# Reading a nanobody interface on a plasmid stabilization protein

Our target was a plasmid stabilization protein, or possibly one domain of it, from an unclassified member of the Acidobacteriota.

Target sequence: MNVSEPASLELTEAVRWYEERRPGWGSRLFDSVTDALTLIEAYSEIGSVRQGPFSARQFRVRGFPYVIVYRVRSDDIYVVAVAHTSRRPGYWSHRD

Starting nanobody: QVQLQESGGGLVQAGGSLRVSCAASGRTFSIAGMAWFRQAPGKEREFLAAMNFIGDTEYGDSVRGRFTISRDYAKNSVDLQLDGLRPEDTAVYYCAATLRLDITTSEEDYDYWGQGTQVTVSS

Predicted structure:
């Protein structure tokens, strides 16, 4: 599984945002994301298929308004985004 | 599965320096927390240093100021710079990883371990 640089930056920003508002909540978000990534690694088709020019799936982060956007590739799973659910749908679609 | 591989161990004279490196297979764990431990013969594993995903660090008291942890996010690797080495620093140096953000000094909280690299400091 590969976590893309844009997705890593989104995760960093989200963790810092929650931690600034309440100590320990950044850790809860991070751990919920890594729990989701563990499930996706074990069950690559667990996420819902999204329509668009690139095959992508999404999987909800438990307890937080985020989704993991990922693609299943021949050799691995590629994490395209850690997307806040309030963001414009498909804003990550130019990422490759 | 995370696979961790340490390298850079060897023989060095007292007062010398050495850099040990830990490579993780698969870029999936570019977000993992990484730590270094060591174990000398007949002793328990000792925490040396850790760095989490967002760059927070912690050092063990015995090595603070002498050892420096650094991370290469592009290579998904973590290095430990060992300066001012002494014979009592002789040990097997282990890399470890966790998918939790909070840094811990307890070896039981790390889920993934390398095989270790030998560092030997001669007088």
């Amino acid at each position: 599984m590969n976590v893309s640089e844009p997705a890593s930056l989104e995760l960093t920003e989200a963790v810092r945002w929650y931690e600034e508002r309440r100590p320990g909540w950044g850790s809860r978000l991070f751990d919920s994301v890594t729990d989701a990534l563990t499930l996706i690694e074990a069950y690559s088709e667990i996420g819902s298929v999204r329509q668009g020019p690139f095959s992508a799936r999404q999987f909800r982060v438990r307890g937080f308004p985020y989704v993991i956007v990922y693609r299943v590739r021949s050799d691995d799973i590629y994490v395209v985004a850690v997307a806040h659910t309030s963001r414009r749908p498909g804003y990550w679609s130019h990422r490759d | 599965q995370v696979q961790l591989q340490e390298s850079g161990g060897g023989l060095v004279q007292a007062g010398g320096s050495l850099r040990v490196s830990c490579a993780a297979s698969g870029r999936t764990f570019s977000i993992a927390g990484m730590a270094w431990f060591r174990q000398a013969p007949g002793k328990e594993r000792e925490f040396l240093a850790a760095m989490n995903f967002i760059g927070d660090t912690e050092y063990g008291d015995s090595v603070r100021g002498r050892f420096t942890i650094s991370r290469d996010y592009a290579k998904n690797s973590v290095d430990l710079q060992l300066d001012g080495l002494r014979p009592e620093d002789t040990a097997v140096y282990y890399c470890a990883a966790t998918l939790r953000l909070d840094i811990t000094t307890s070896e039981e909280d790390y889920d993934y371990w390398g095989q270790g690299t030998q560092v030997t400091v001669s007088s």

The site combined the target's N-terminal residues with two helical stretches, Ser8 to Arg16 and Ser27 to Thr38. Hydrophobic Leu11, Val15 and Phe30 lay there, along with acidic Asp31 and Asp35. The nanobody approached with CDR1 (Thr28, Ile31), CDR2 (Phe53, Ile54) and CDR3 (Leu99 to Asp102), numbered sequentially along the chain.

Every structure and outcome here came from computation, and none from experiment. Each design was built on the best so far, the incumbent, and compared with it. Substitutions always refer to the binder.

## 1. Arg27Lys and Ile31Leu

We began in CDR1, where Arg27 grazed the target's Met1 and Asn2, and Ile31 rested against its Leu11 and Phe30. Under these substitutions, predicted binding was better, and both were carried forward. Lys27 lay against target Met1 and Glu41, while Leu31 met Val3 and Leu11. A closer fit to the N-terminus may have helped, though neither change was tested alone.

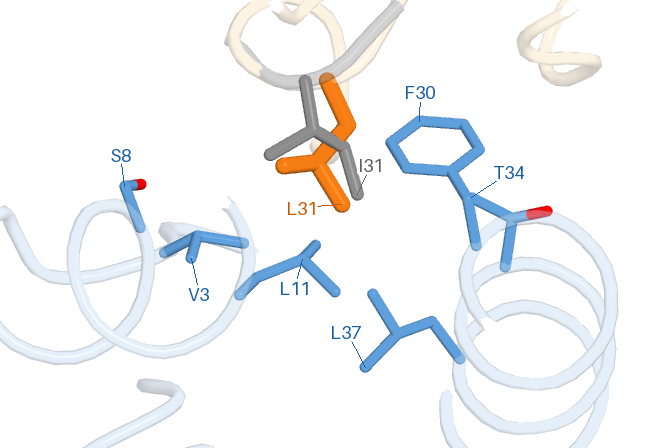
Ile31Leu near target Val3, Leu11 and Phe30, with the old side chain gray, the new one orange and target residues blue. Each close-up shows one of several predicted models, with close polar atoms joined by dashes; some don't hold up in repeat predictions, and the text doesn't count them.

## 2. Leu31Tyr and Leu99Thr

Leu31 touched target Val3 and Leu11; Leu99 leaned on target Thr34 and hydrogen-bonded to it through the backbone. The variant's predicted binding fell far short of the incumbent's. The pose shifted, Tyr31 only brushed target Phe30, and Thr99 had no stable partner. Binder Phe29 moved onto the hydrophobic patch, apparently too little compensation for the contacts CDR3 lost.

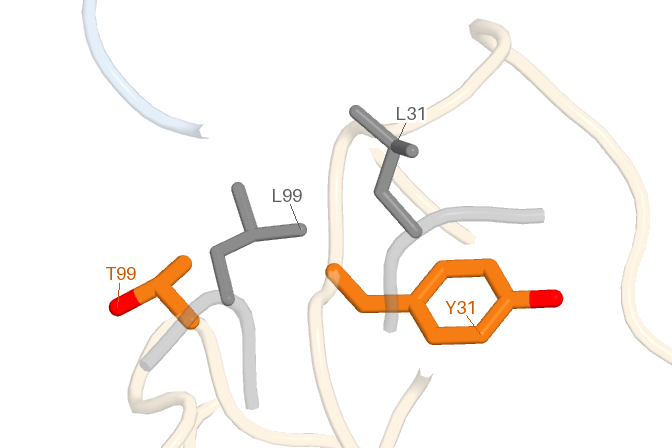
Leu31Tyr and Leu99Thr, with the old binder laid onto the new pose and no target residue close enough to draw.

## 3. Leu99Trp and Leu101Ile

Leu99 held target Thr34, while Leu101 lay against target Ser27 and Phe30 and made a backbone hydrogen bond to Asp31. The predicted effect was strongly detrimental. No reliable complex emerged, so I could only guess that tryptophan's bulk or isoleucine's branching near the backbone disturbed CDR3.

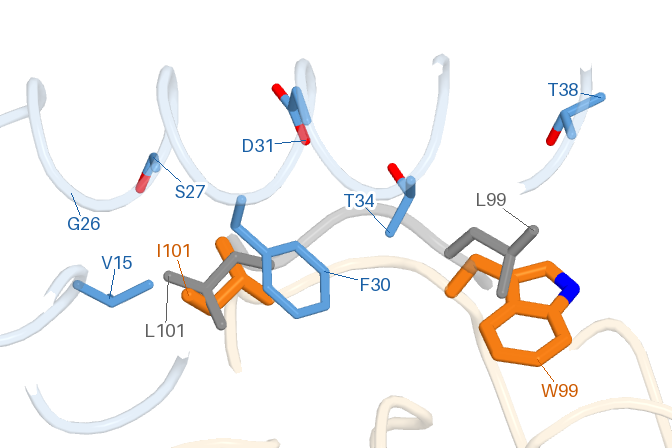
Leu99Trp and Leu101Ile near target Phe30, Asp31 and Thr34.

## 4. Leu31Tyr and Phe53Met

Leu31 met target Val3 and Leu11, and Phe53 nestled among target Ser8, Leu11, Thr12 and Phe30. I'd call this pair a heavy loser for predicted binding. The nanobody could not be placed convincingly. Methionine kept the hydrophobicity but gave up the flat ring, although Tyr31 could equally have been responsible.

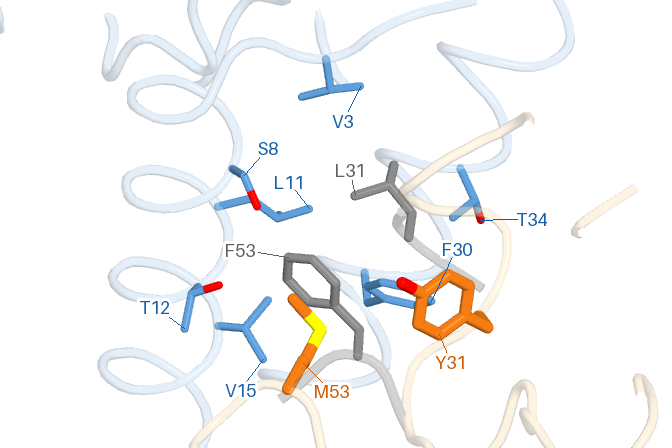
Leu31Tyr and Phe53Met near target Val3, Leu11 and Phe30.

## 5. Ser30Lys, Leu31Met, Phe53Arg and Asp102Asn

Ser30 skimmed target Val3 and Ser8, Leu31 and Phe53 shared target Leu11, and Asp102 hydrogen-bonded to target Ser27. With these substitutions, predicted binding went sharply down, and no dependable pose remained. Arginine's charge on a hydrophobic patch was one plausible cause among several.

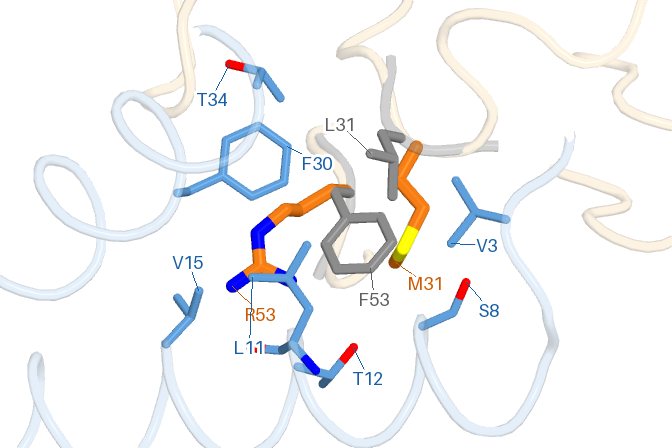
Phe53Arg and Leu31Met near target Leu11 and Phe30, with the variant laid onto the earlier design's pose.

## 6. Lys27Arg and Leu101Pro

Lys27 touched target Met1 and Glu41; Leu101 touched target Ser27, Phe30 and Asp31. Predicted binding afterward was much weaker, with no trustworthy pose. Since the starting design had accommodated Arg27, I suspected the proline, which restricts the backbone and has no amide hydrogen to donate.

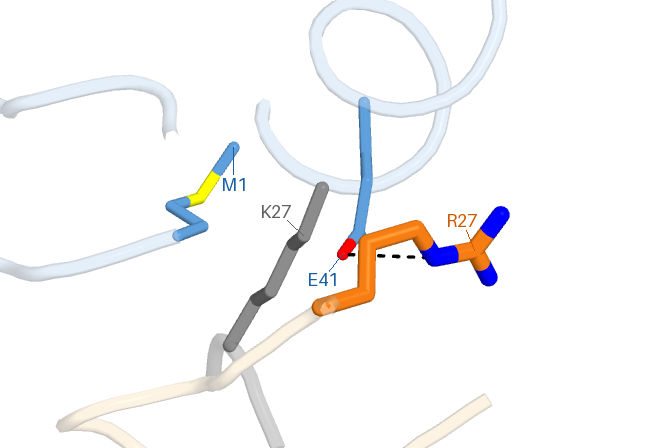
Lys27Arg beside target Met1 and Glu41.

## 7. Phe53Glu and Leu101Arg

Phe53 and Leu101 both rested on the target's Phe30. Under these substitutions, predicted binding was far worse, and the complex was left unresolved. Burying charged groups against an aromatic ring means stripping away their water, which probably cost too much.

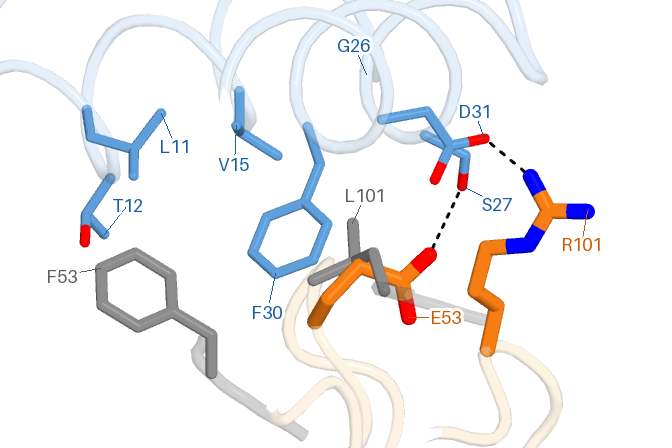
Phe53Glu and Leu101Arg near target Leu11, Val15 and Phe30.

## 8. Lys27Arg, Ser30Met, Arg100Lys and Leu101Met

Lys27 and Ser30 sat by the target's N-terminal end, Arg100 lay against its Asp31, and Leu101 against its Ser27 and Phe30. This variant was predicted to underperform the incumbent badly. In a shifted pose, Arg27 formed a salt bridge with target Glu41, Met30 brushed Phe30 and Thr34, and Met101 reached Val15. But Lys100 had no lasting contact and Leu99 let go of target Thr34, losses that seemingly outweighed the gains.

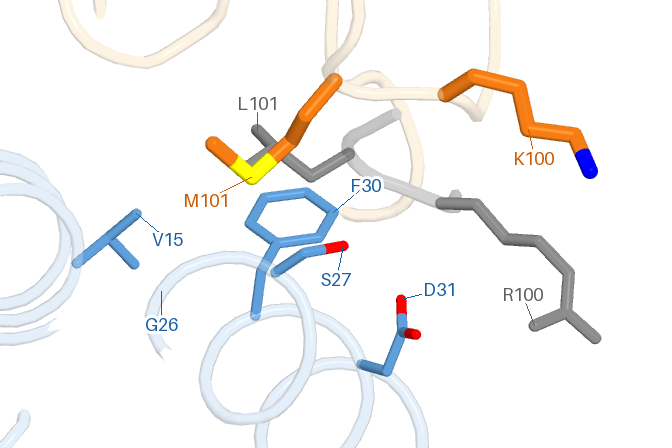
Leu101Met and Arg100Lys near target Val15, Phe30 and Asp31.

## 9. Gly26Ala, Ile54Val, Leu99Arg and Arg100Tyr

Gly26 had no regular partner, while Ile54 touched target Val15 and hydrogen-bonded through the backbone to Arg16. Leu99 and Arg100 met target Thr34 and Asp31, respectively. The effect on modelled binding was severely detrimental. With no credible pose to inspect, the cause stayed open, though neighboring CDR3 contact residues had been replaced together.

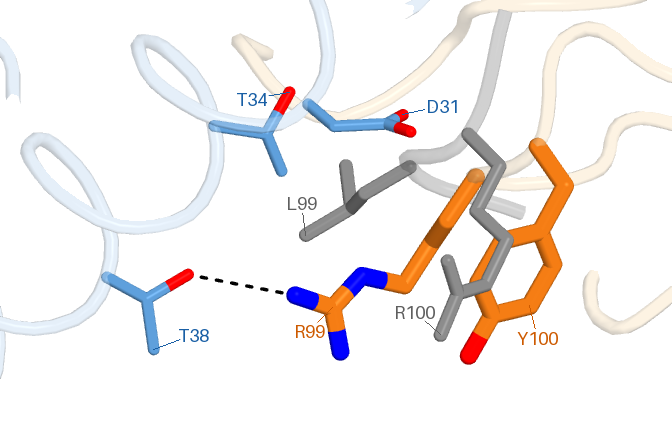
Leu99Arg and Arg100Tyr near target Asp31, Thr34 and Thr38.

## 10. Leu99Phe and Leu101Asn

These leucines covered target Thr34 and Phe30, respectively. I'd call the pair a loser for predicted binding, by a wide margin. No settled arrangement appeared. Asparagine is close to leucine in size but polar, so it may have suited the target's ring poorly; Phe99's share was unknown.

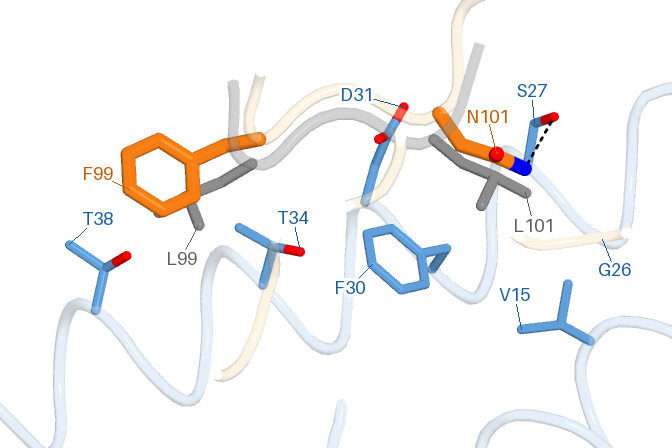
Leu99Phe and Leu101Asn near target Phe30 and Thr34.

## 11. Arg100Glu and Asp102Pro

Arg100 lay along target Asp31, and Asp102 hydrogen-bonded to target Ser27. With these changes, predicted binding dropped steeply. Glu100 put a negative charge beside Asp31, and Pro102 only grazed Ser27. Leu99 also lost target Thr34, although Ile54 gained packing against Thr12 and Arg16. Repulsion and the missing hydrogen bond probably loosened CDR3.

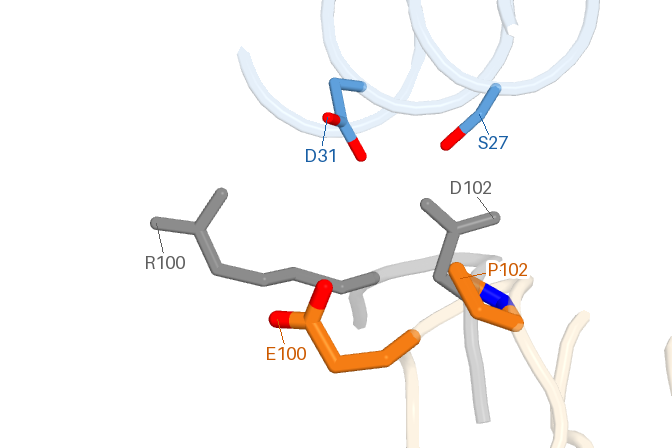
Arg100Glu and Asp102Pro beside target Ser27 and Asp31.

## 12. Arg100Tyr and Leu101Ile

Both original residues engaged target Asp31, with Leu101 also covering Ser27 and Phe30. Binding after the change was expected to be much weaker, and the pose was uncertain. Tyrosine removed a positive charge near the target's aspartates, but each substitution had already appeared in another poor design, so I could not separate them.

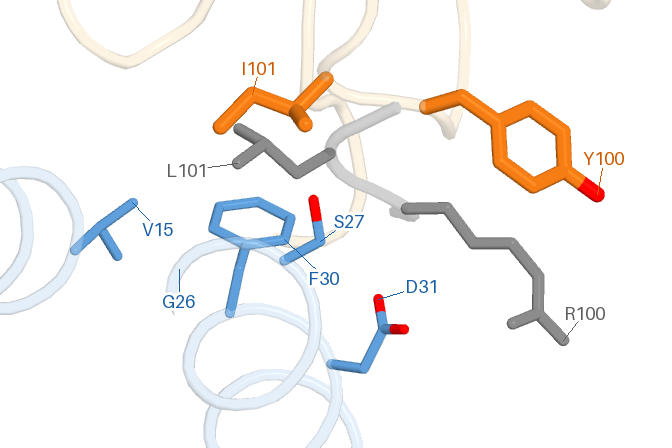
Arg100Tyr and Leu101Ile near target Phe30 and Asp31.

## 13. Lys27Phe and Leu101Val

Lys27 lay by target Met1 and Glu41, and Leu101 by target Ser27 and Phe30. Under this pair, computed binding was far worse, without a believable complex. Valine may have been too short to cover target Phe30, while Phe27 gave up a charge that complemented Glu41.

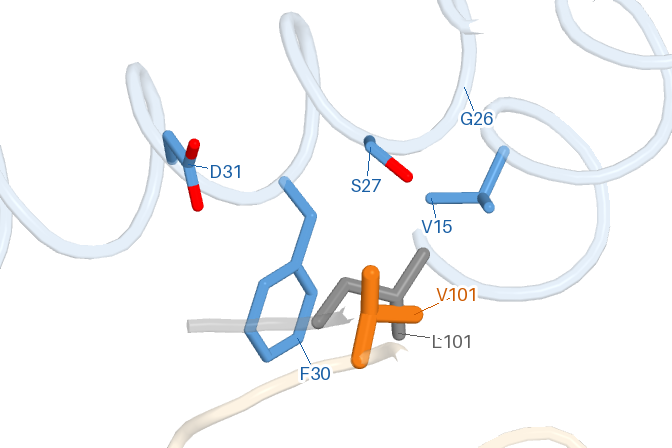
Leu101Val near target Val15, Ser27 and Phe30.

## 14. Leu31Gly and Phe53Trp

Leu31 and Phe53 converged on target Leu11. The variant's modelled binding trailed the incumbent's by a long way, and no firm placement was found. Glycine removed a hydrophobic side chain altogether, and tryptophan's larger ring evidently did not make up for it, perhaps fitting poorly itself.

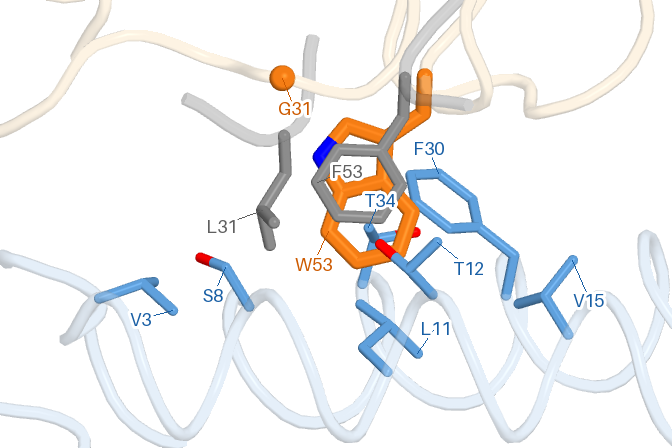
Leu31Gly and Phe53Trp near target Leu11 and Phe30, with the variant laid onto the earlier design's pose.

## 15. Gly26Asn and Leu101Ala

Gly26 made no consistent contact, whereas Leu101 met target Ser27, Phe30 and Asp31. The predicted effect was very unfavorable, leaving no reliable pose. Cutting leucine back to a methyl group probably sacrificed packing, though replacing the flexible glycine might also have strained CDR1.

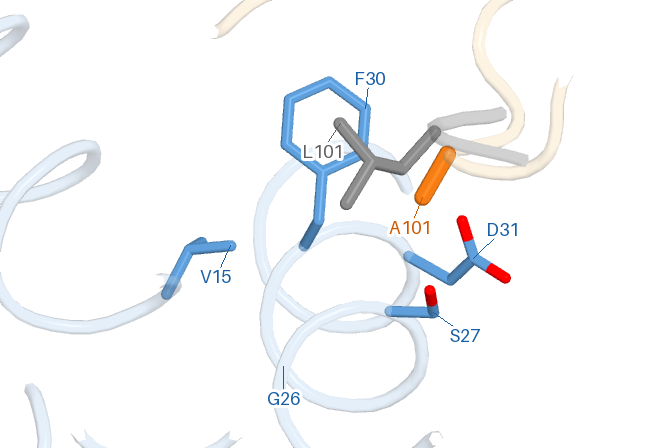
Leu101Ala near target Val15, Ser27 and Phe30.

## 16. Ile54Leu and Leu101Phe

Ile54 touched target Val15 and made a backbone hydrogen bond to Arg16; Leu101 sat on target Ser27 and Phe30. I'd call this pair a winner for predicted binding, and it became the incumbent. Leu54 rested against Arg16 without the hydrogen bond. Phe101 kept leucine's contacts, including the backbone bond to target Asp31, and added Val15. Met101 had also reached Val15 in a poor design, so I inferred that reach helped only with the rest of CDR3 in place. Leu54 may have contributed too.

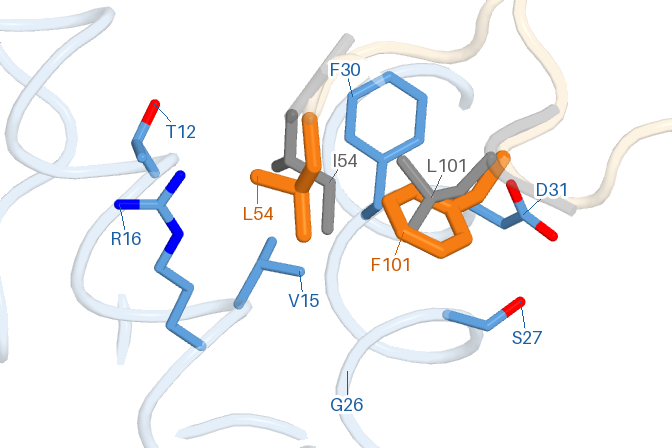
Leu101Phe and Ile54Leu near target Val15, Arg16 and Phe30.

## 17. Ser30Phe and Asp102Ser

Ser30 just brushed target Ser8, and Asp102 hydrogen-bonded to target Ser27. With these substitutions, expected binding went down sharply. The binder's new Phe30 covered target Val3, Ser8 and Leu11, but Ser102 found no steady partner. The pose shifted, and Leu99 lost its hydrogen bond to target Thr34 and Arg100 its packing on Asp31. Either the new ring displaced the binder or the missing aspartate released CDR3.

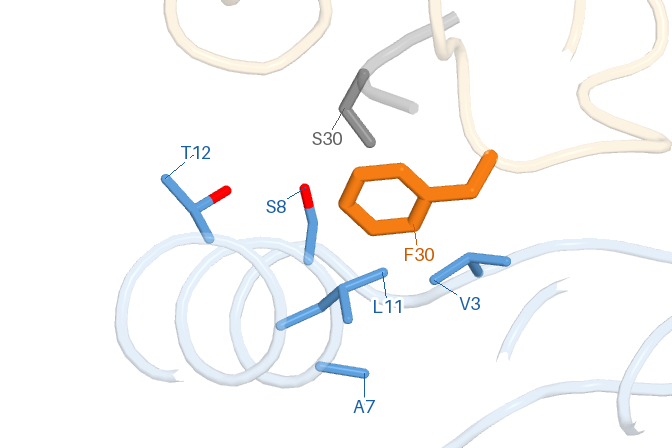
Ser30Phe near target Val3, Ser8 and Leu11, with the old binder laid onto the new pose.

## 18. Ser30Phe, Ala32Tyr, Ile103Leu and Thr104Tyr

Ser30 lightly touched target Ser8; Ala32, Ile103 and Thr104 had no persistent contacts. Predicted binding after these substitutions was stronger, and all were kept. The binder's Phe30 settled against target Val3 and Ser8, Phe53 gained Val15, and Leu31 gave up Val3. The other new residues stayed out of steady contact, leaving any contribution from them unexplained. This pointed to Asp102Ser as the previous design's likelier problem, without proving it.

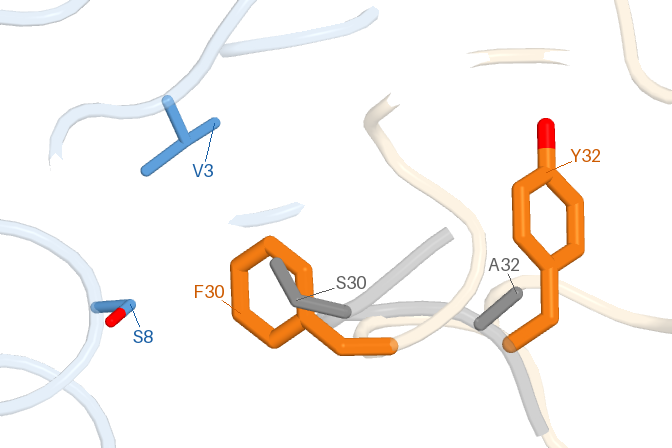
Ser30Phe and Ala32Tyr, with target Val3 and Ser8.

## What this target wants from a binder

Design 18 was the best overall, with a confidently modelled interface and predicted binding far better than at the start. It carried Arg27Lys, Ser30Phe, Ile31Leu, Ala32Tyr, Ile54Leu, Leu101Phe, Ile103Leu and Thr104Tyr.

Final nanobody: QVQLQESGGGLVQAGGSLRVSCAASGKTFFLYGMAWFRQAPGKEREFLAAMNFLGDTEYGDSVRGRFTISRDYAKNSVDLQLDGLRPEDTAVYYCAATLRFDLYTSEEDYDYWGQGTQVTVSS

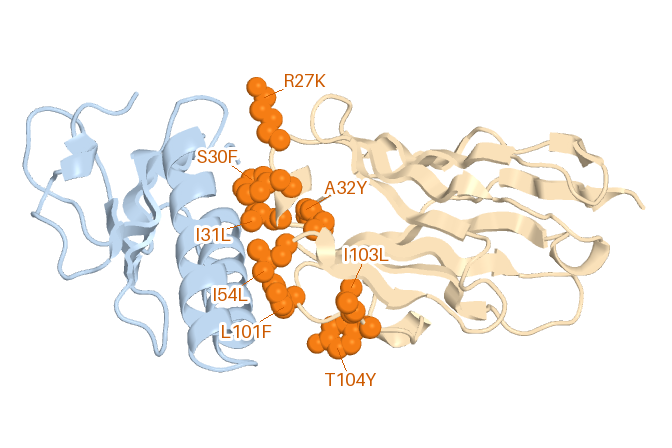
The final complex, with the target pale blue, the binder pale orange and side chains that differ from the start as orange spheres.

The predictions favored hydrophobic cover for the target's Leu11, Val15 and Phe30, supplied by phenylalanines at binder positions 53 and 101 and leucines at 31 and 54. At the edge, binder Lys27, Thr28 and Phe30 met the target's N-terminal residues.

They also favored an intact set of CDR3 anchors. Leu99 and Phe101 made backbone hydrogen bonds to target Thr34 and Asp31, Arg100 lay along Asp31 and formed a salt bridge with Asp35, and Asp102 hydrogen-bonded to Ser27.

Every design that replaced binder Phe53, Leu99, Arg100 or Asp102 was predicted to bind far worse. So were those with tyrosine, methionine or glycine at 31, or anything tried at 101 other than leucine or phenylalanine. Because substitutions always came in groups, these were patterns rather than individual verdicts. Taken together, the predictions favored adding hydrophobic contact around the existing anchors, while avoiding charges on the hydrophobic patch, an acid beside target Asp31 and proline in the contacting stretch of CDR3.